Student: The target is the phosphotransferase system cellobiose-specific component IIA from Halobacteroidaceae. Its helical site sets greasy methionines and aromatic rings among acidic and basic side chains. How does a small helical binder satisfy both?

Tutor: It must bury grease against grease while giving each nearby charge an opposite partner, or at least no clash. Everything here about structure and binding is computed; none of it has been measured in a laboratory.

Student: Here are the two sequences.
Target: MSQQVNLNKVAFNITLHGGNAKDLAHDALKAAKEGNNERAENLLEEAREEFNKGHEVQSQAMKQDDKEDKVYTNMLLAHAMDHLMAAKSEMVLIEELIELHQKVEG
Starting binder: MSEEKKILFEALDREIEFIKKLMEKVKKKDDEGSKRALEDLEFLLENLEDLKKFVKYVPDSDPEFLKVISNNLKRIAQNVRVIAASQ

Predicted structure:
Amino acid sequence: MSQQVNLNKVAFNITLHGGNAKDLAHDALKAAKEGNNERAENLLEEAREEFNKGHEVQSQAMKQDDKEDKVYTNMLLAHAMDHLMAAKSEMVLIEELIELHQKVEG
Amino acid sequence: MSEEKKILFEALDREIEFIKKLMEKVKKKDDEGSKRALEDLEFLLENLEDLKKFVKYVPDSDPEFLKVISNNLKRIAQNVRVIAASQ
């Protein structure tokens, strides 16, 4: 199995976990707006778990790269990394929105 | 090394210094909210260091790849400032 095929699979997994984390965070916001704060917190925890899976896949890929440094010439991986960063940004903002909503309702 | 790469390295180094200073301020708070912010900043710092390696190994004649790296840097800078504003 070639190095290039493995990196494409890695990039896909990072993107998938990032997308899942983002979707769960948006579900948490919806639950909070409906007044279900317990469900909102559970969904945020699930979002964090999904994000951490994406981060772990990325970290292992960057750590496992040997002297060939083929990871750092793969543009799909660079895009996947950006996607995971975007998911983190949305999660941080969503957590702030949930906190604000709770203060307004409380 | 191309001028474009040189500009990217300098921008990356400036952002690394900014995030490290922010991390020091966040560490002083030592509460639950700052623990999550610190974790997020550590993730973003990791990505900045990885982007420097991308710049190092990308061929000088690949402007599309360098643009992807530049866009990644811009997103990291935004994330850092969102986190800073949340503190």
Mutations are always in the binder, and the residues they touch are the target's. The first candidate is V82L. Val82, on helix 3, rests against Leu93. Does a longer side chain help?

Tutor: The candidate ranks higher in predicted binding and becomes the parent. Leu82 keeps Leu93 and also reaches Ser89. The likely reason is size: leucine offers more greasy surface than valine.

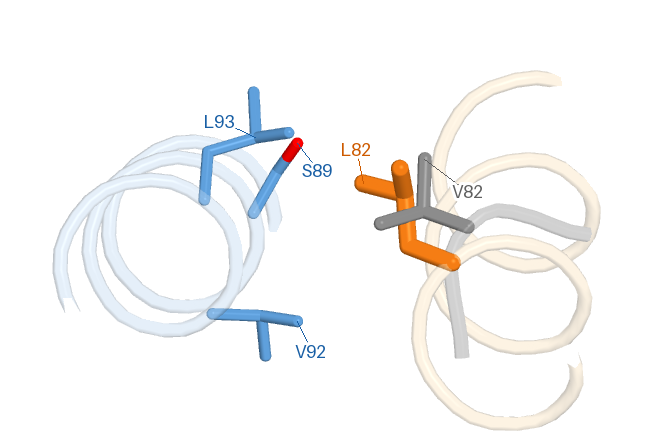
V82L with the old side chain in gray, the new one in orange and the target's Ser89, Val92 and Leu93 in blue. Throughout, dashed lines are the polar contacts of just the one model drawn; only those that persist from model to model count as bonds in the text.

Student: Next come R36E and F54H, both on helix 2. Arg36 lies near Arg48, a like charge, while Phe54 sits among Met62, Tyr72, Ala78 and Met81. What happens?

Tutor: This one ranks far lower, so the parent stays. Glu36 forms a salt bridge with Arg48 but comes close to Glu95, another acid. His54 gains a hydrogen bond to Thr73 and loses Tyr72 and Ala78. A smaller, more polar ring probably fills the greasy pocket less well, though the two mutations can't be separated.

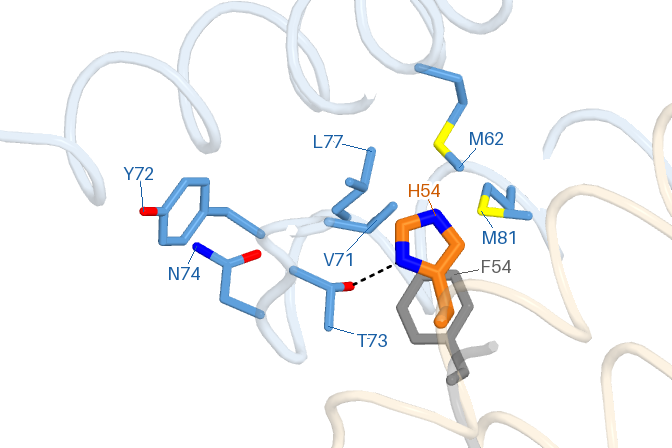
F54H beside the target's Met62, Val71, Tyr72, Thr73, Asn74, Leu77 and Met81.

Student: Now F43Y alone. Phe43 touches Phe51, His55, Leu84 and Met85. What does an added hydroxyl do there?

Tutor: Almost nothing to the prediction: the candidate ranks level with the parent, which is kept. Tyr43 holds all four contacts and adds a hydrogen bond to the backbone of Met85. Keeping the aromatic ring may matter more than the extra bond.

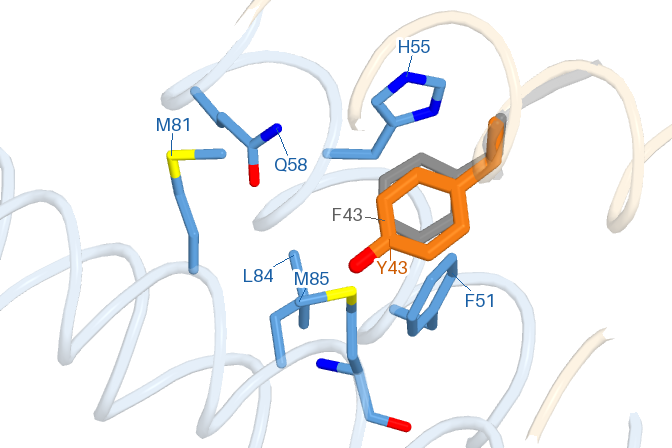
F43Y beside the target's Phe51, His55, Gln58, Met81, Leu84 and Met85.

Student: The next candidate combines R14K, V68I and N71R. Arg14 has no steady target contact, Val68 touches Met75, Ala78 and His79, and Asn71 only grazes Asp82. Does a new charge near Asp82 pay?

Tutor: Not in this combination, which ranks lower; the parent stands. Arg71 does form a salt bridge with Asp82 and a hydrogen bond to His79. Ile68 keeps the valine's contacts, and Lys14 still touches nothing. The contacts don't explain the drop.

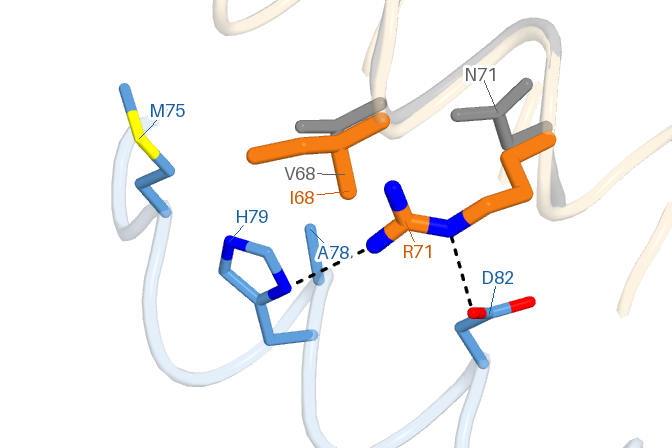
V68I and N71R beside the target's Met75, Ala78, His79 and Asp82.

Student: Then N47S, D50N and R75M together. Asn47 hydrogen-bonds to Gln58 and touches Met85; Asp50 touches Met62; Arg75 has a salt bridge with Asp82 and lies along Met85 and Ala86. How does this trio do?

Tutor: It ranks lower, and the parent is unchanged. Ser47 makes only slight contact, Asn50 keeps Met62, and Met75 keeps Met85 and Ala86 without the salt bridge. Losing that charge pairing is a plausible cause, but three mutations share the result.

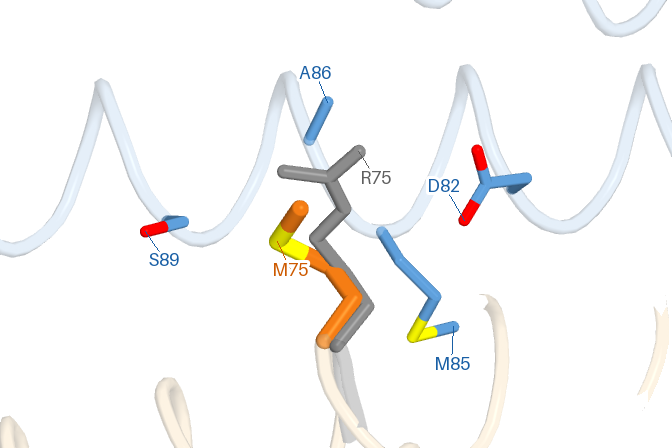
R75M beside the target's Asp82, Met85, Ala86 and Ser89.

Student: S86A is a small change near the end of helix 3, where Ser86 rests against Glu96. Does the hydroxyl matter?

Tutor: Apparently not. The candidate ranks level and the parent remains. Ala86 touches Glu96 just as the serine did, and the two side chains are similarly small.

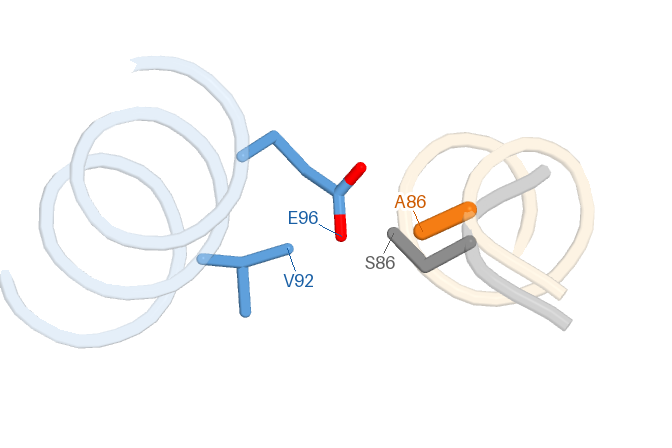
S86A beside the target's Val92 and Glu96.

Student: What about L44K? Leu44 sits on Met85, from helix 2.

Tutor: That candidate ranks far lower, and the parent is retained. The model doesn't settle on a reliable pose, so Lys44 has no contacts worth reading. A likely problem is a charged side chain replacing a greasy one beside a methionine.

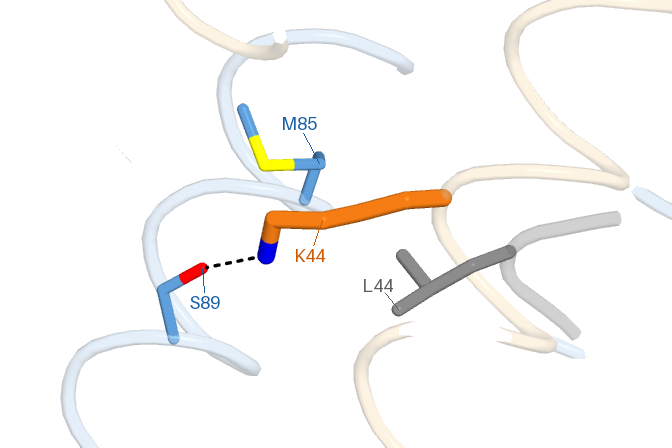
L44K beside the target's Met85 and Ser89.

Student: The same position changes again, to phenylalanine, in E32K, G33K and L44F. Glu32 and Gly33 have no steady target contact, and Leu44 still sits on Met85. Where does that land?

Tutor: It ranks higher, and all three mutations enter the parent. Lys33 forms salt bridges with Glu96 and Glu99, Phe44 covers Met85 and Lys88, and Lys32 touches nothing. Opposite charge at one end and a larger greasy surface at 44 both look helpful, but their shares are unknown.

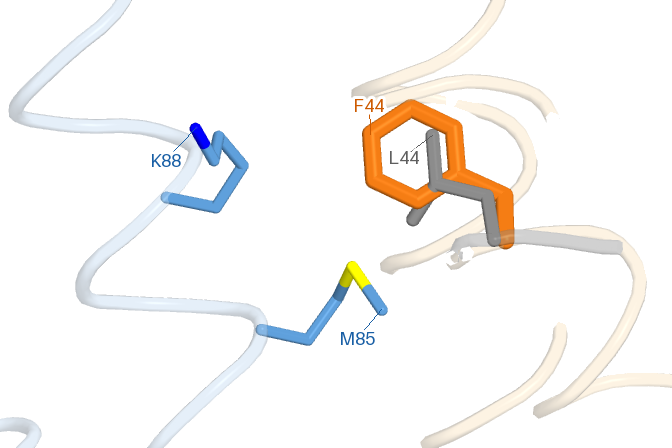
L44F beside the target's Met85 and Lys88.

Student: Next, D40Y with V68I. Asp40 forms a salt bridge with Lys88, and Val68 again touches Met75, Ala78 and His79. Can an aromatic ring replace the acid?

Tutor: The prediction says no: the pair ranks far lower and is dropped. Tyr40 touches Lys88 and Val92 and hydrogen-bonds to Glu95, while Ile68 keeps the old contacts. The lost charge pairing with Lys88 may be to blame, though V68I came along.

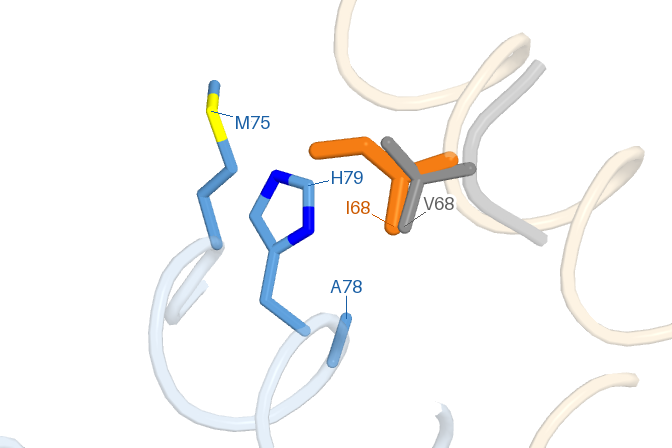
V68I beside the target's Met75, Ala78 and His79.

Student: Now N47S, V68I and R75M. Asn47 has its Gln58 hydrogen bond and Met85, Val68 its three neighbors, and Arg75 its Asp82 salt bridge plus Met85 and Ala86. Does this mix differ from the earlier trio?

Tutor: Yes, it ranks level, though the parent stays in place. Ser47 only brushes Met85, Ile68 keeps just His79, and Met75 touches Met85, Ala86 and Ser89. Elsewhere, Glu39 and Asp40 gain salt bridges with Arg48, which may offset the lost one.

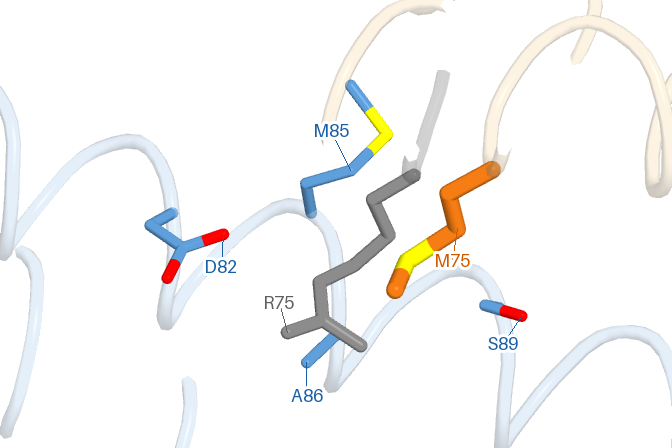
R75M beside the target's Asp82, Met85, Ala86 and Ser89 in the candidate with N47S and V68I.

Student: So try R75M by itself, with Arg75 making those same contacts.

Tutor: Alone, it ranks lower, and the parent holds. Met75 still covers Met85 and Ala86, but the salt bridge with Asp82 is gone. Here the result belongs to one mutation, and the lost charge pairing is the likeliest reason.

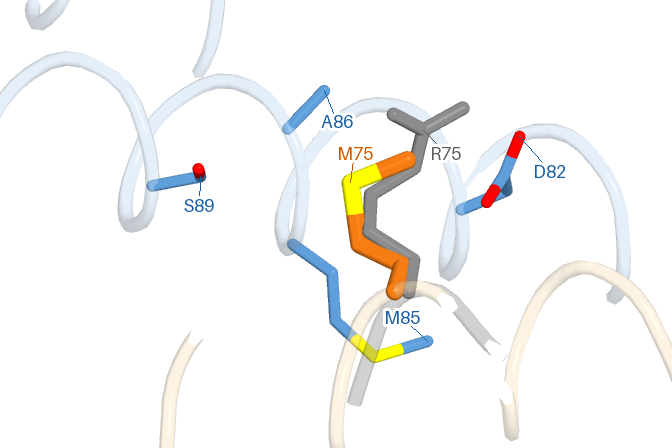
R75M as a single mutation beside the target's Asp82, Met85, Ala86 and Ser89.

Student: Then E46L, L51W and L82N. Glu46 hydrogen-bonds to His55, Leu51 lightly touches Met81, and Leu82 rests on Val92 and Leu93. What do these do together?

Tutor: The candidate ranks far lower, leaving the parent as it was. Trp51 gains Ala78 and Met81, but Leu46 hardly meets His55 and Asn82 has no steady contact. A polar side chain probably suits the greasy patch at Val92 and Leu93 poorly, though the blame can't be divided.

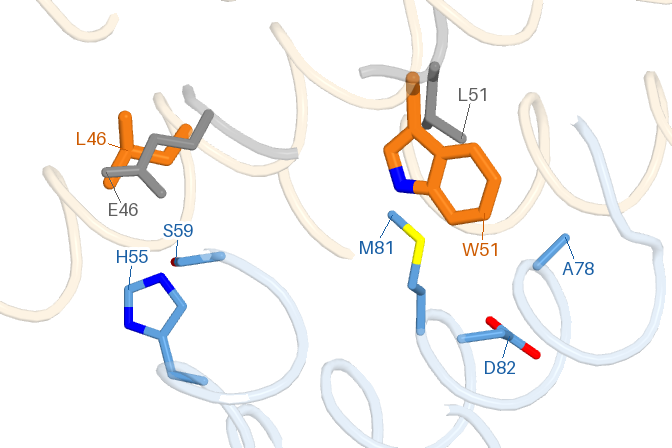
L51W and E46L beside the target's His55, Ser59, Ala78, Met81 and Asp82.

Student: K53M, F54T and R75V come next. Lys53 touches Tyr72 and forms a salt bridge with Glu68; Phe54 meets Met62, Val71, Tyr72, Ala78 and Met81; Arg75 pairs with Asp82 and touches Met85 and Ala86.

Tutor: This trio ranks lower, so nothing carries over. The binder shifts in its pose. Met53 touches Lys67, Thr54 keeps only Val71 and adds a hydrogen bond to Asn74, and Val75 keeps only Met85. Two salt bridges and an aromatic ring are lost together, a reasonable but shared explanation.

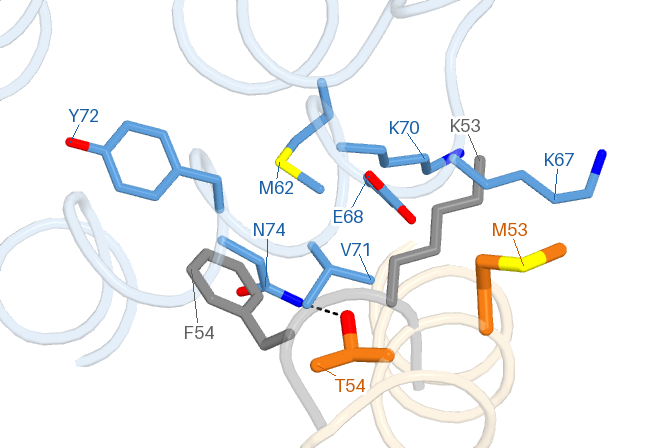
F54T and K53M beside the target's Met62, Lys67, Glu68, Lys70, Val71, Tyr72 and Asn74.

Student: What of R36K, Y57F and I83F? Arg36 lies against Arg48 despite the like charge, Tyr57 touches Tyr72 and Glu68 with a hydrogen bond to Glu68, and Ile83 rests on Val92.

Tutor: The result is a level ranking, with no change of parent. Lys36 now sits near Lys88, another like charge. Phe57 loses the Glu68 bond but touches Asp69, Tyr72 and Thr73, and Phe83 adds Glu96 to Val92. Retained aromatic and greasy contact may balance the lost bond.

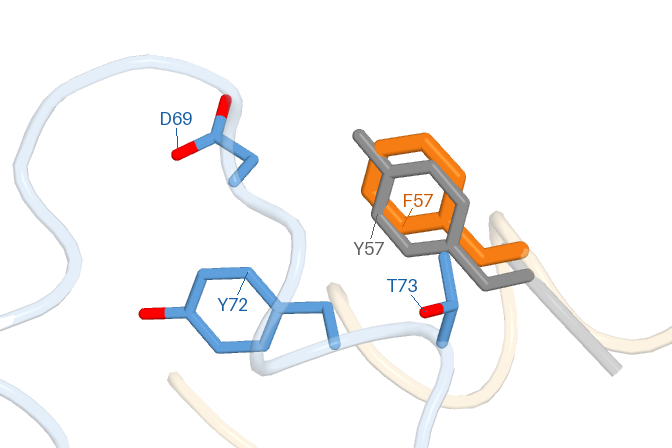
Y57F beside the target's Asp69, Tyr72 and Thr73, with the old binder laid onto the new pose.

Student: N71R returns, now with R75M. Asn71 just grazes Asp82, and Arg75 holds its salt bridge there, along with Met85 and Ala86. Can one arginine stand in for the other?

Tutor: Perhaps. The pair ranks level, and the parent is kept. Arg71 forms the salt bridge with Asp82, while Met75 touches Asp82, Met85 and Ala86. Moving the positive charge to a neighboring position may make up for its loss at 75.

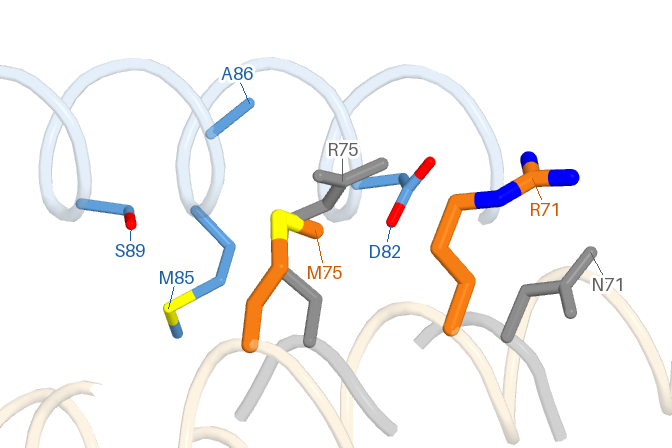
R75M and N71R beside the target's Asp82, Met85, Ala86 and Ser89.

Student: Next are E46Q, Y57L and L82V. Glu46 has its hydrogen bond to His55, Tyr57 its contacts with Glu68 and Tyr72, and Leu82 its place on Val92 and Leu93.

Tutor: They rank far lower together, and the parent survives. Gln46 only skims His55 and Ser59, Leu57 keeps neither old partner and touches Asp69, and Val82 still meets Val92 and Leu93. Losing the aromatic ring at 57 is one candidate cause among three changes.

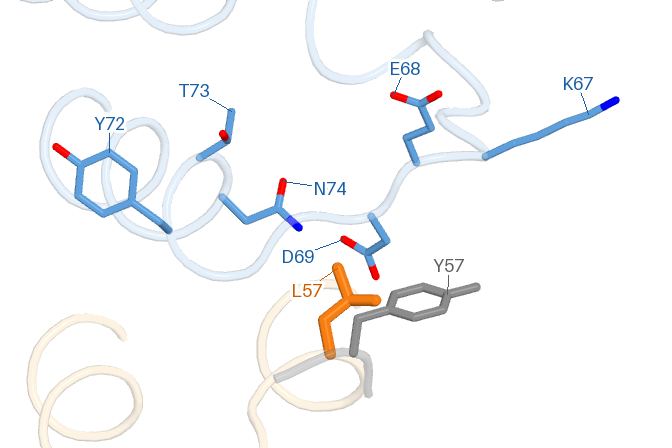
Y57L beside the target's Lys67, Glu68, Asp69, Tyr72, Thr73 and Asn74.

Student: Then L51I, F65Y and V68I. Leu51 lightly touches Met81, Phe65 meets Thr73, Asn74 and Met75, and Val68 has Met75, Ala78 and His79.

Tutor: That candidate ranks lower, and the parent remains. Ile51 loses steady contact. Tyr65 keeps Thr73 and Met75 and gains a hydrogen bond to the backbone of Tyr72, while Ile68 matches the valine. The contacts give no clear reason.

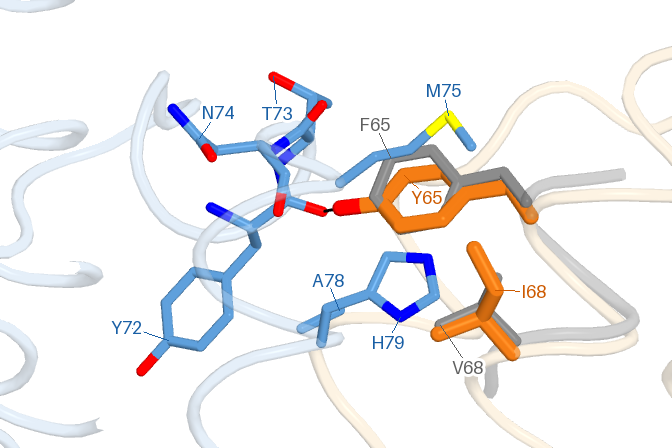
F65Y and V68I beside the target's Tyr72, Thr73, Asn74, Met75, Ala78 and His79.

Student: And D50N with N79S? Asp50 touches Met62 and Tyr72 and hydrogen-bonds to Tyr72. Asn79 hydrogen-bonds to Ser89 and the backbone of Met85, touching both residues.

Tutor: The pair ranks higher, and both mutations join the parent. Asn50 gives up Tyr72 and touches Met62 and Met81; Ser79 keeps only the Ser89 bond. Removing a charge beside methionines may help, but the mutations weren't tested apart.

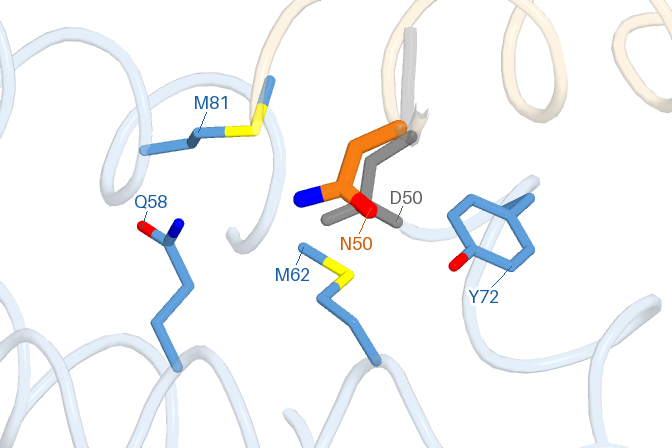
D50N beside the target's Gln58, Met62, Tyr72 and Met81.

Student: Which design finishes as the overall best?

Tutor: This last parent, carrying E32K, G33K, L44F, D50N, N79S and V82L. It ranks far higher than the start, with a confident predicted interface.
Final binder: MSEEKKILFEALDREIEFIKKLMEKVKKKDDKKSKRALEDLEFFLENLENLKKFVKYVPDSDPEFLKVISNNLKRIAQSVRLIAASQ

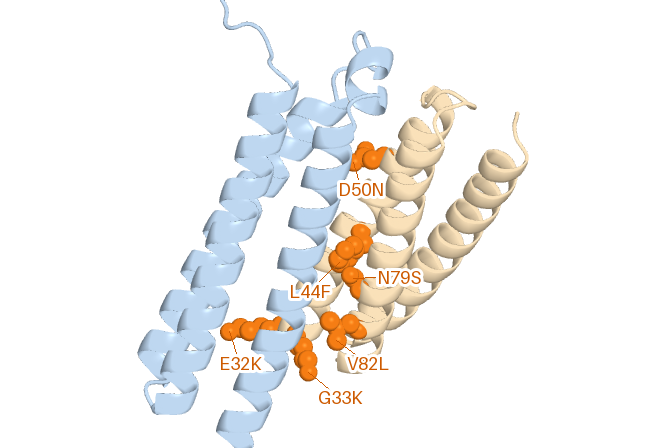
The whole final complex, with the target in pale blue, the binder in pale orange and the side chains that differ from the start as orange spheres.

Student: What, then, does this target want from a binder?

Tutor: The predictions favor a greasy core flanked by matched charges. On helix 2, position 43 accepts phenylalanine or tyrosine against Phe51, His55, Leu84 and Met85. Position 44 wants a greasy side chain on Met85; lysine there is clearly unfavorable. Phenylalanine at 54 looks valuable, since both candidates replacing it rank lower, though always with other changes. At 57, an aromatic ring seems safer than leucine. On helix 3, leucine at 82 is favored over valine beside Leu93, and asparagine appears only in a poor combination.

Student: And the charges?

Tutor: Keep a positive charge facing Asp82: arginine at 75 beats methionine when tested alone, and arginine at 71 may compensate. Asp40 opposite Lys88, Lys53 opposite Glu68 and Lys33 opposite Glu96 and Glu99 look worth keeping, with less certainty. Near Met62 and Met81, neutral asparagine at 50 may suit better than aspartate. Avoid putting charge into the greasy core or trading away a salt bridge without a replacement. Treat V68I cautiously: it never appears in a candidate that ranks higher, but it was never tested alone.